# Substitutions in a nanobody against a Commensalibacter tRNA-binding protein

The target is a tRNA-binding protein from Commensalibacter.

Target sequence: MANPSPSFSFDIRAGTIIDATANSSLGSYLLKVNFGSIIGIRTCVLHTAPHIRAESLLEKHVCAIINFPEYKKNIKTLNTILLCMPDTHGHYVPIQPDHCIPNGGSLFS

Starting nanobody, numbered sequentially: EVQLVESGGGLVQPGGSLRLSCAASGRTISDYATAWFRQAPGQEREFVAGILPGSTYPLYADSVRGRFTNSRDNSKNTLYLQMNSLRAEDTAVYYCAASGPFFVPELDDPDDYDYWGQGTLVTVSS

Structure prediction before any mutation:
Amino acid sequence: MANPSPSFSFDIRAGTIIDATANSSLGSYLLKVNFGSIIGIRTCVLHTAPHIRAESLLEKHVCAIINFPEYKKNIKTLNTILLCMPDTHGHYVPIQPDHCIPNGGSLFS
Amino acid sequence: EVQLVESGGGLVQPGGSLRLSCAASGRTISDYATAWFRQAPGQEREFVAGILPGSTYPLYADSVRGRFTNSRDNSKNTLYLQMNSLRAEDTAVYYCAASGPFFVPELDDPDDYDYWGQGTLVTVSS
């Protein structure tokens, strides 16, 4: 007996941070991430350490869910969630590919 | 489902101390963002202190940093706010809050939290 409902799966893509703007004194940034010409540039939130400078975030390769259910942040509607893990101090660190991955590259297993 | 109950509020003189507690039930709060907010009459809720999911490092509003200590006891599923060197402007109803599952909030945005306690009144008389 199978009763399939509409399934939702996260679409996880590689991208490159091209802009970072401080969002609060609590160490959050609004990032613009380039996911290639088809997906385009998306806005994400990064919660990180207050001492991390915006310049150090530029050009980092990151992974994100690009089809997250829509949510609002700073009057913008967003659907992209950066994949992060807390470090030993509880500051979030973006997950990065080991090697250069083209922007928009898909996650496969 | 998380249910939150604050306690420990009261009347205190300036320079005094209070310890607030927020007992959580239903779910383990260590996997959720948790925060303390406060609201004075006629004001919007103001962030006081919070901890992101998976973190053990509290973050504080500038107005309370160095005076307040936020902590979490996971074995008791309870949040604590130790308030020292209290000032008249600390007078407010204090609320604990928790985010919903699978969401990492902006810590200082009350709209990002789904679960709220009823509040406990702290009065600092000068």
């Amino acid at each position: 007996m199978a009763n399939p409902s509409p399934s939702f799966s996260f679409d996880i893509r590689a991208g490159t941070i091209i802009d970072a703007t401080a969002n609060s004194s609590l160490g959050s940034y609004l990032l613009k991430v380039n996911f290639g010409s088809i997906i385009g540039i998306r806005t994400c939130v990064l919660h990180t350490a207050p001492h991390i400078r915006a310049e150090s975030l530029l050009e980092k390769h990151v992974c994100a869910i690009i089809n997250f259910p829509e949510y609002k942040k700073n009057i913008k509607t967003l659907n992209t969630i950066l994949l992060c893990m807390p470090d030993t101090h509880g500051h979030y660190v973006p997950i990065q590919p080991d090697h250069c991955i083209p922007n928009g590259g898909s996650l496969f297993s | 489902e998380v249910q939150l109950v604050e306690s420990g509020g009261g009347l205190v003189q300036p320079g005094g101390s209070l310890r607030l507690s927020c007992a959580a039930s239903g779910r383990t709060i260590s996997d959720y963002a948790t925060a303390w907010f406060r609201q004075a009459p006629g004001q919007e809720r103001e962030f006081v202190a919070g901890i992101l999911p998976g973190s053990t490092y509290p973050l504080y509003a500038d107005s309370v940093r160095g005076r307040f200590t936020n902590s979490r006891d996971n074995s008791k599923n309870t949040l604590y706010l130790q308030m020292n060197s209290l000032r008249a402007e600390d007078t407010a109803v204090y609320y604990c809050a928790a985010s919903g599952p699978f969401f990492v909030p902006e810590l200082d945005d009350p709209d990002d939290y789904d679960y709220w306690g009823q509040g406990t009144l702290v009065t600092v008389s000068s």

All structures and binding outcomes here are computed predictions, not measurements.

## Trial 1: Glu106→Tyr/Asp111→Gln

Would these CDR3 substitutions hurt binding?

Result: No, they should help.

The starting nanobody has no reliable pose. Now Tyr106 rests against target Asn23, Ser28 and Val45, while Gln111 makes no lasting contact. Shedding negative charge or adding an aromatic surface may help. This becomes the current lead, the basis for further trials until displaced.

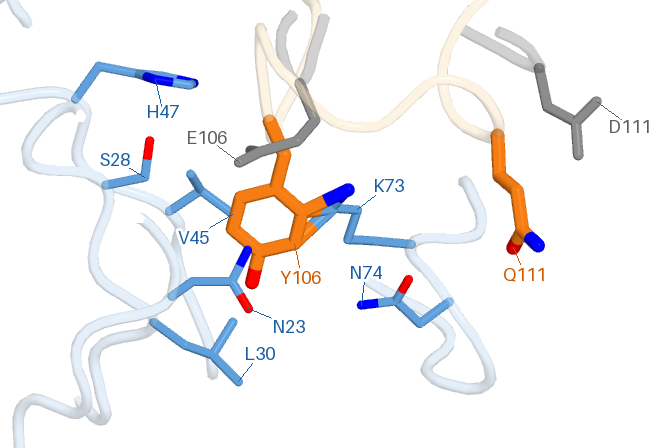
Glu106→Tyr/Asp111→Gln near target Asn23, Ser28 and Val45, with old side chains gray, new ones orange and target residues blue. These views use one predicted model apiece and draw its polar contacts as dashes; the discussion ignores those that don't recur across predictions.

## Trial 2: Pro105→Asn/Asp108→Leu

Does this CDR3 pair make a stronger or weaker binder?

Result: Weaker, by prediction.

In the current lead, Pro105's backbone hydrogen-bonds to target His47, and Asp108 touches target Leu26. The variant has no dependable pose, so a greasier partner for Leu26 is not enough here.

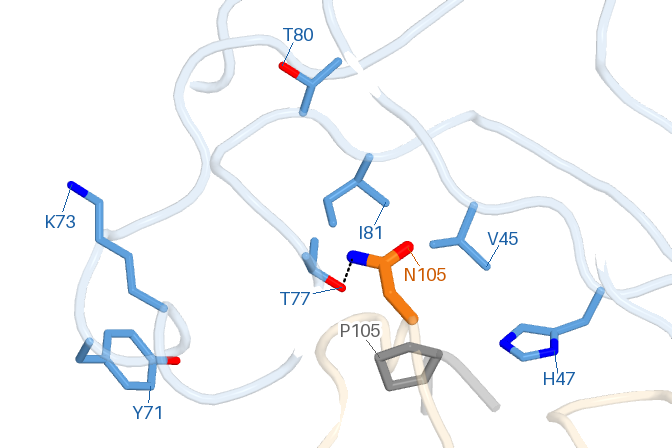
Pro105→Asn near target Val45, His47 and Tyr71.

## Trial 3: Leu52→Met/Phe103→Trp

Is this pair likely to make the nanobody stickier?

Result: No, likely less sticky.

Leu52 in CDR2 lies against target His47 and Tyr92, and Phe103 in CDR3 against target Tyr71. Both replacements are hydrophobic, yet docking becomes uncertain, suggesting that shape matters too.

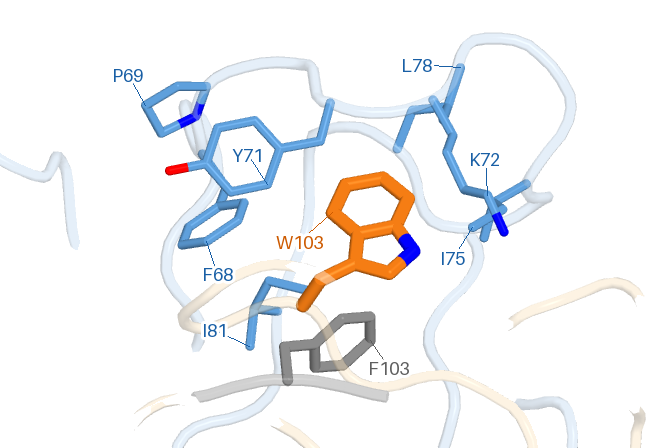
Phe103→Trp near target Phe68, Tyr71 and Ile81.

## Trial 4: Leu52→Gly/Phe102→Tyr

How do these substitutions alter the interaction?

Result: The predicted interaction is greatly diminished.

No clear pose remains. Glycine removes the side chain that meets target His47 and Tyr92. That seems the likelier culprit, since Phe102 in CDR3 only grazes target Asn3.

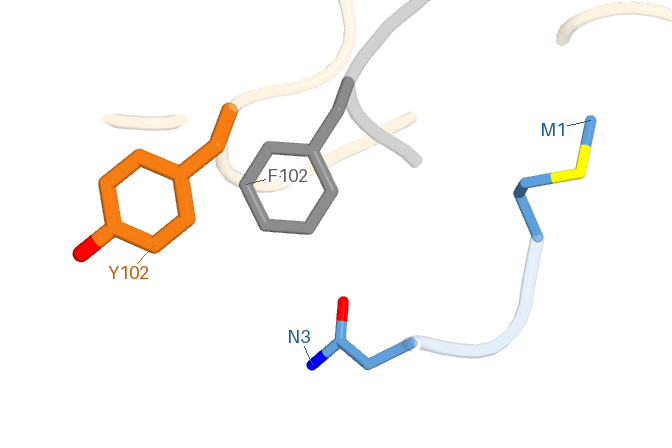
Phe102→Tyr near target Met1 and Asn3.

## Trial 5: Leu52→Pro/Pro53→Gly

Does this CDR2 pair reduce binding?

Result: Yes, predicted binding falls sharply.

Next to Leu52's packing, Pro53's backbone hydrogen-bonds to target Tyr92. Shifting the rigid proline and adding a flexible glycine may reshape the loop, and the model no longer places the nanobody reliably.

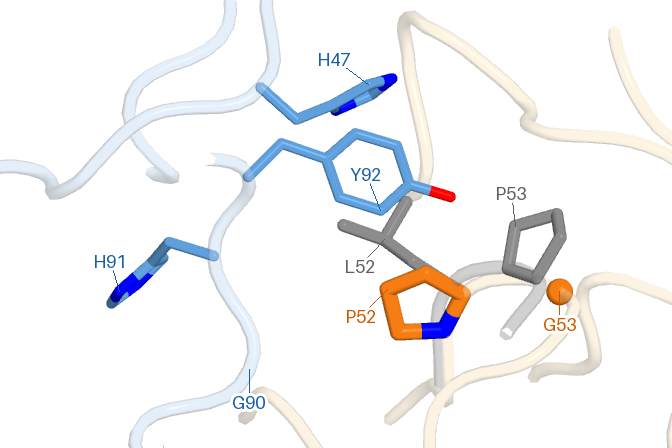
Leu52→Pro/Pro53→Gly, laid onto the earlier design's pose, near target His47 and Tyr92.

## Trial 6: Phe102→Asn/Phe103→Arg

Would these CDR3 substitutions hurt binding?

Result: Yes, they are predicted to hurt badly.

Phe102 skims target Asn3, and Phe103 leans on target Tyr71. Making both polar leaves no convincing pose, perhaps because the loop loses too much hydrophobic surface at once.

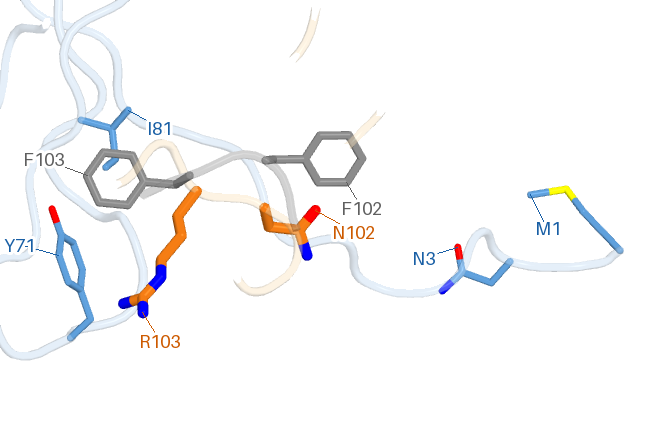
Phe102→Asn/Phe103→Arg near target Asn3, Tyr71 and Ile81.

## Trial 7: Phe103→Gln/Val104→Ala

Stronger or weaker with this CDR3 pair?

Result: Neither; predicted binding is comparable.

Gln103 keeps the contact with target Tyr71 and adds packing and a hydrogen bond with target Lys73. Val104 only brushed target His47, whereas Ala104 meets target Tyr92.

Binder Leu59 gains target His47 and binder Tyr106 gains target Leu30 and Asn74, but Pro105's hydrogen bond disappears. Position 103 evidently need not be aromatic. The current lead stays.

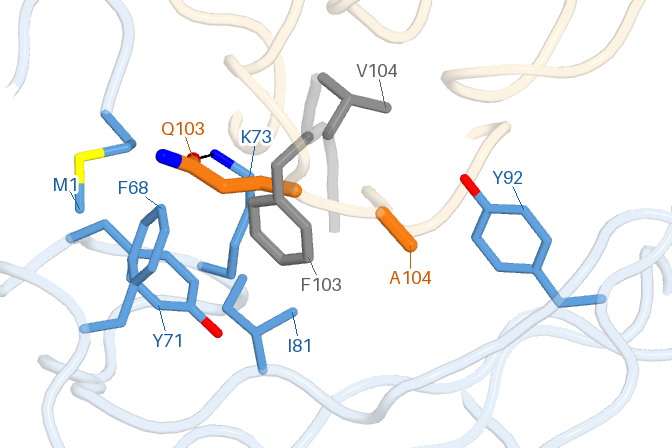
Phe103→Gln/Val104→Ala near target Tyr71, Lys73 and Tyr92.

## Trial 8: Ser55→Val/Leu59→Asp

Is this CDR2 pair likely to make the nanobody stickier?

Result: No, likely far less sticky.

Ser55 sits against target Pro86, and Leu59 covers target Gly90 and His91. The variant docks unreliably. Burying aspartate's charge could be costly, as could fitting a branched valine beside Pro86.

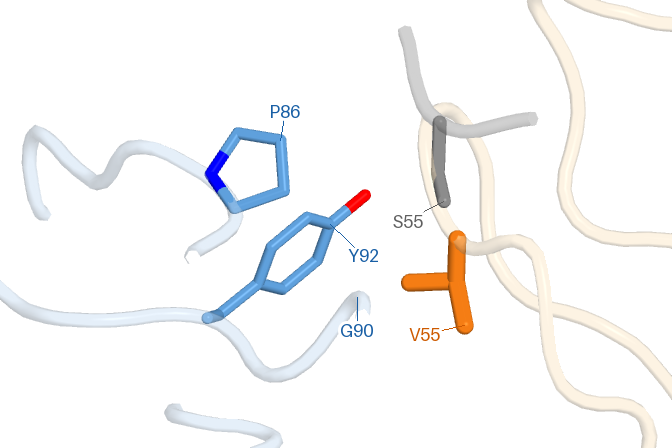
Ser55→Val near target Pro86, Gly90 and Tyr92.

## Trial 9: Pro101→Trp/Phe102→Met

How does this CDR3 pair alter the interaction?

Result: It leaves the predicted interaction about the same.

Pro101 has no steady partner, but Trp101 reaches target Phe68. Met102 loses the faint touch on target Asn3, and binder Pro105 picks up target Leu78. The added hydrophobic contacts bring no net gain, and the current lead stays.

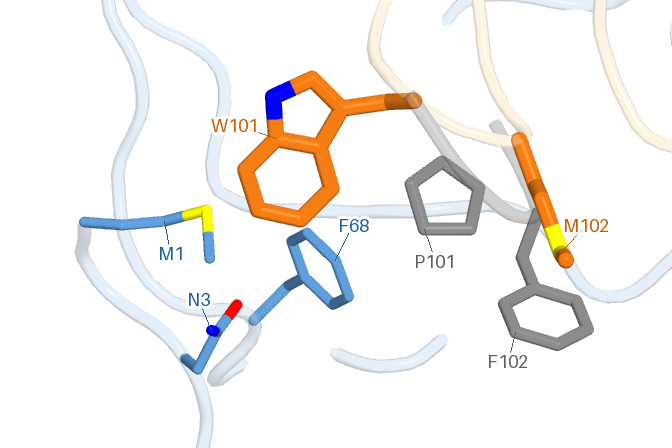
Pro101→Trp/Phe102→Met near target Asn3 and Phe68.

## Trial 10: Ser55→Asn/Leu59→Ile

Does this CDR2 pair reduce binding?

Result: No, predicted binding holds.

Position 55 trades target Pro86 for target Gly90, where asparagine packs and hydrogen-bonds to the backbone. Ile59 lacks leucine's steady contacts with target Gly90 and His91. Gain and loss may cancel, and neither substitution is kept.

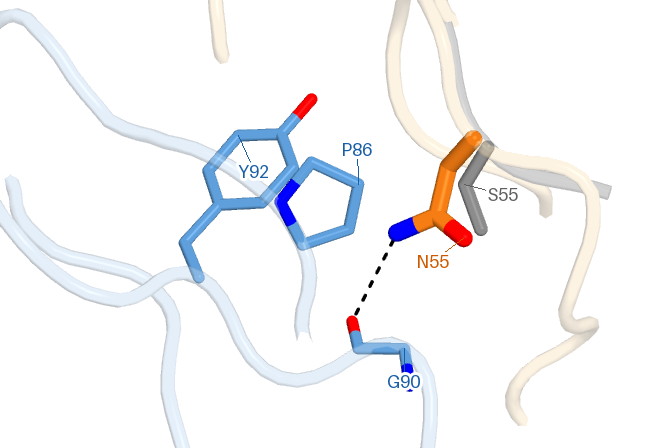
Ser55→Asn near target Pro86, Gly90 and Tyr92.

## Trial 11: Tyr57→Lys/Asp112→Asn

Would these substitutions hurt binding?

Result: Yes, they are predicted to hurt.

Tyr57 in CDR2 rests on target Thr88 and His89, and Asp112 in CDR3 on target Lys73. The pose becomes uncertain, plausibly from losing a flat ring or a negative charge beside the lysine.

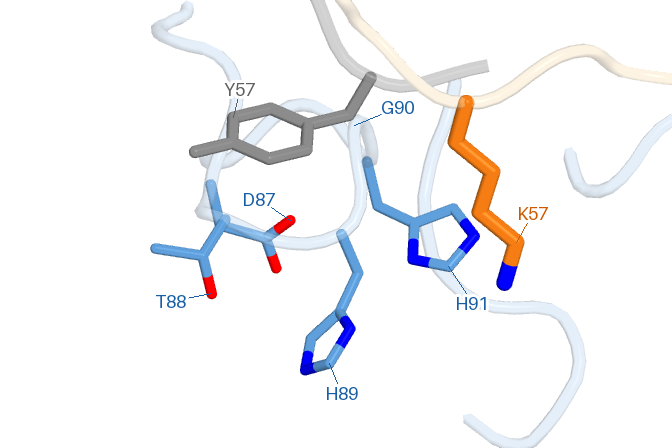
Tyr57→Lys near target Thr88 and His89.

## Trial 12: Gly100→Ala/Phe103→Val

Stronger or weaker with this CDR3 pair?

Result: Neither; it is modelled as comparable.

Neither residue at 100 holds a steady contact. Val103 retains target Tyr71 and adds target Phe68, while Pro105 loses its hydrogen bond to target His47. A smaller hydrophobic side chain seems adequate at 103, but the current lead stays.

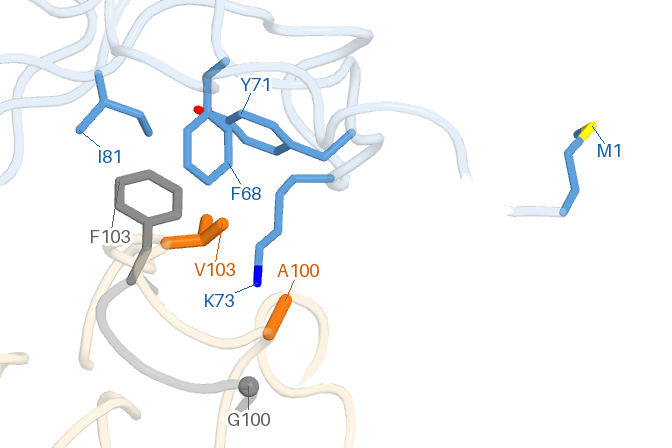
Gly100→Ala/Phe103→Val near target Phe68, Tyr71 and Ile81.

## Trial 13: Pro53→Ile/Leu107→Tyr

Is this pair likely to make the nanobody stickier?

Result: No, likely less sticky.

Pro53 supplies CDR2's backbone bond to target Tyr92, while Leu107 in CDR3 just brushes target His47. No firm pose emerges. Isoleucine may loosen the loop, or tyrosine may crowd the interface.

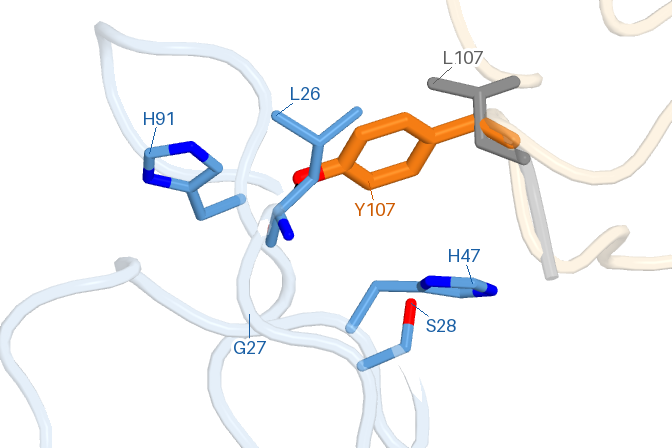
Leu107→Tyr near target Leu26, His47 and His91.

## Trial 14: Leu59→Asn/Asp108→Gly

How do these substitutions alter the interaction?

Result: The predicted interaction is diminished.

CDR2's Leu59 turns polar beside target Gly90 and His91, and CDR3's Asp108 loses its side chain beside target Leu26. Either could explain why the pose is no longer dependable.

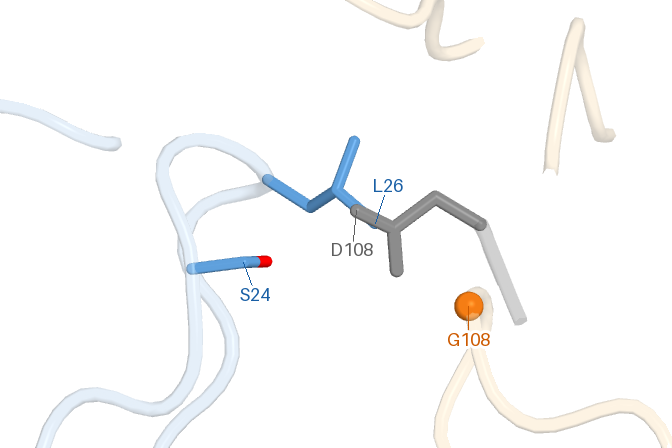
Asp108→Gly near target Ser24 and Leu26.

## Trial 15: Ser55→Gly/Asp109→Ile

Does this pair reduce binding?

Result: Yes, it is predicted to.

Ser55 in CDR2 contacts target Pro86, and Asp109 in CDR3 lightly touches target Asn74. The variant's placement is uncertain, and these modest contacts do not clearly explain why.

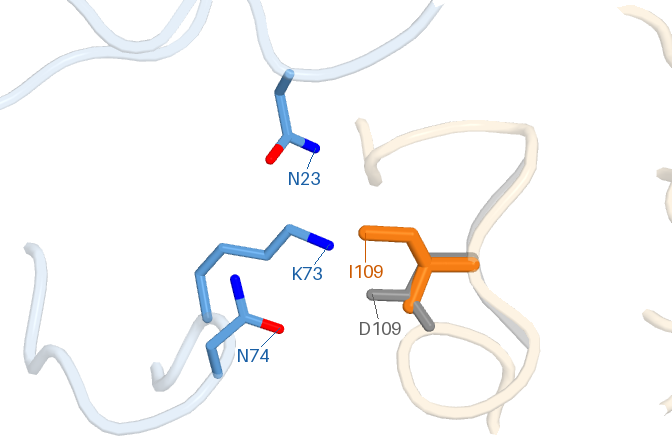
Asp109→Ile, laid onto the earlier design's pose, near target Asn23, Lys73 and Asn74.

## Trial 16: Thr56→Asp/Tyr106→Arg

Would these substitutions hurt binding?

Result: No, they should help a great deal.

Position 56 in CDR2 has no stable contact before or after. In CDR3, Arg106 keeps target Asn23 but gives up tyrosine's contacts with target Ser28 and Val45.

Its neighbors gain partners: Phe103 reaches target Val45, Pro105 target Ile75, and Leu107 target Leu26, although Pro105's bond to target His47 goes. The loop may be settling into a better fit, but neither substitution can take sole credit. This becomes the current lead.

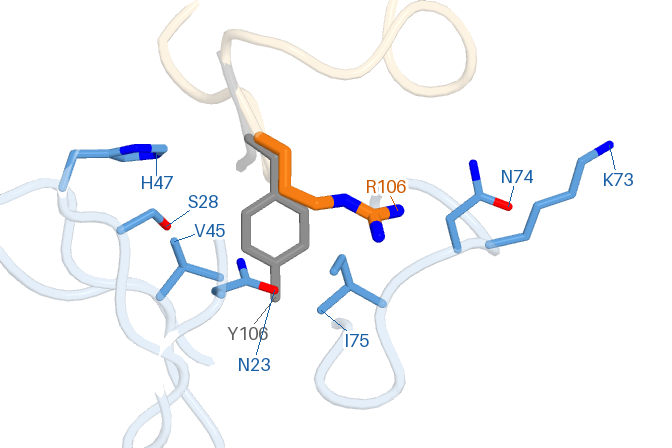
Tyr106→Arg near target Asn23, Ser28 and Val45.

## Trial 17: Tyr57→Gln/Pro105→Ile

Stronger or weaker with this pair?

Result: Much weaker, by prediction.

In the current lead, CDR2's Tyr57 lies on target Asp87 and Thr88, and CDR3's Pro105 on target Tyr71 and Ile75. The variant has no reliable pose. Losing the tyrosine ring is again a suspect, though branched isoleucine could also strain CDR3.

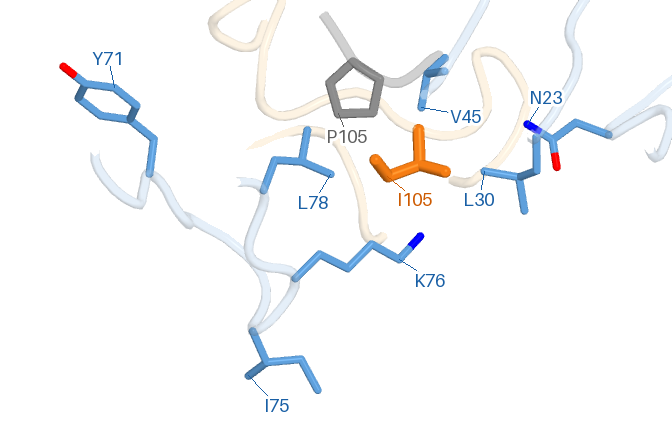
Pro105→Ile near target Val45, Tyr71 and Ile75.

## Trial 18: Gly100→Ser/Asp108→Glu

Is this CDR3 pair likely to make the nanobody stickier?

Result: No, likely far less sticky.

Gly100's backbone now hydrogen-bonds to target Tyr71, and Asp108 still meets target Leu26. Both substitutions enlarge the residue slightly, and docking becomes doubtful. Alanine was tolerated at 100 earlier, but the loop's present fit may leave less room.

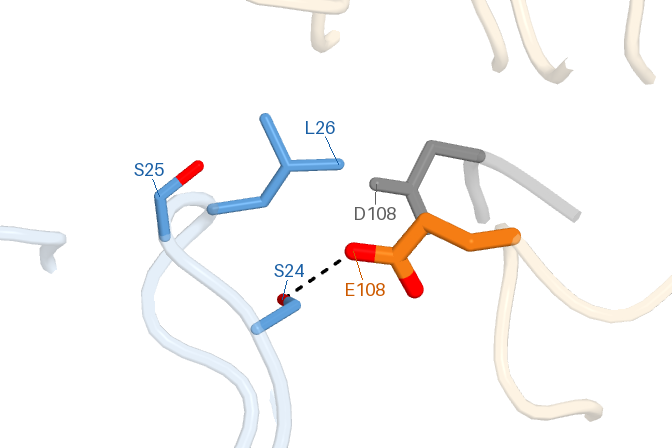
Asp108→Glu near target Ser24, Ser25 and Leu26.

## Trial 19: Phe103→Ile/Pro105→Leu

How does this CDR3 pair alter the interaction?

Result: The predicted interaction is enhanced.

Ile103 keeps target Tyr71 and Ile81 and exchanges target Val45 for Phe68. Position 105 leaves target Tyr71 and Ile75, with leucine packing against target Val45 and Lys73 and hydrogen-bonding through its backbone to target Asn23 and Ser28. Binder Arg106 also gains a hydrogen bond to Asn23.

Replacing proline frees a backbone NH, but so did asparagine and isoleucine in losing pairs, so leucine's shape or its partner at 103 probably matters too. Both substitutions are kept.

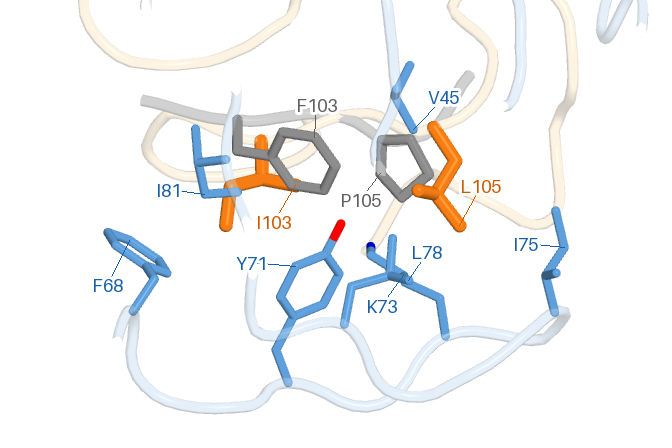
Phe103→Ile/Pro105→Leu near target Val45, Phe68, Tyr71 and Ile81.

## What this target wants from a binder

The best design comes from trial 19 and carries Thr56→Asp/Phe103→Ile/Pro105→Leu/Glu106→Arg/Asp111→Gln. It has a confidently modelled interface and is predicted to bind far better than the start.

Final sequence: EVQLVESGGGLVQPGGSLRLSCAASGRTISDYATAWFRQAPGQEREFVAGILPGSDYPLYADSVRGRFTNSRDNSKNTLYLQMNSLRAEDTAVYYCAASGPFIVLRLDDPQDYDYWGQGTLVTVSS

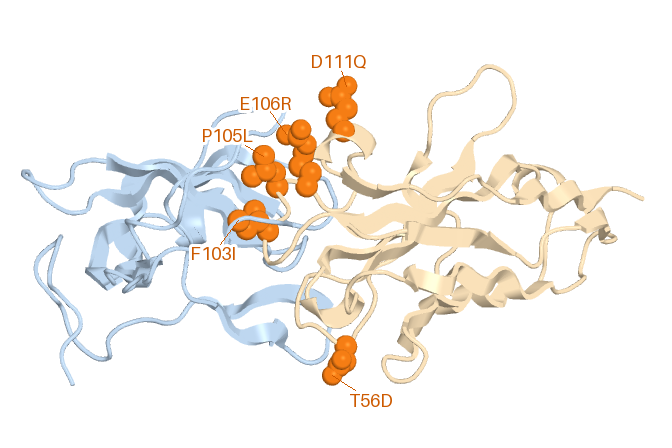
The final complex, with the target pale blue, the binder pale orange and side chains that differ from the start as orange spheres.

In CDR2, the predictions favor keeping the original contacts: Leu52 against target His47, His91 and Tyr92, Pro53's backbone bonded to target Tyr92, Tyr57's ring on target Thr88 and His89, and hydrophobic Leu59 over target Gly90 and His91.

In CDR3, they favor aliphatic side chains, with Ile103 among target Phe68, Tyr71 and Ile81, and Leu105 against target Val45 and Lys73. Backbone hydrogen bonds link Val104 to target His47 and Leu105 to target Asn23 and Ser28, while the long, polar Arg106 also engages Asn23. Binder Leu107, Asp108 and framework Phe47 gather around target Leu26. Target Lys73 takes a backbone bond from binder Asp112 and a salt bridge from binder Asp114, suggesting an acidic partner suits it.

The predictions argue against replacing Leu52, Pro53, Tyr57 or Asp108, putting aspartate or asparagine at 59, or placing tryptophan or arginine at 103. Every substitution came in a pair, so these cautions about single positions remain inferences.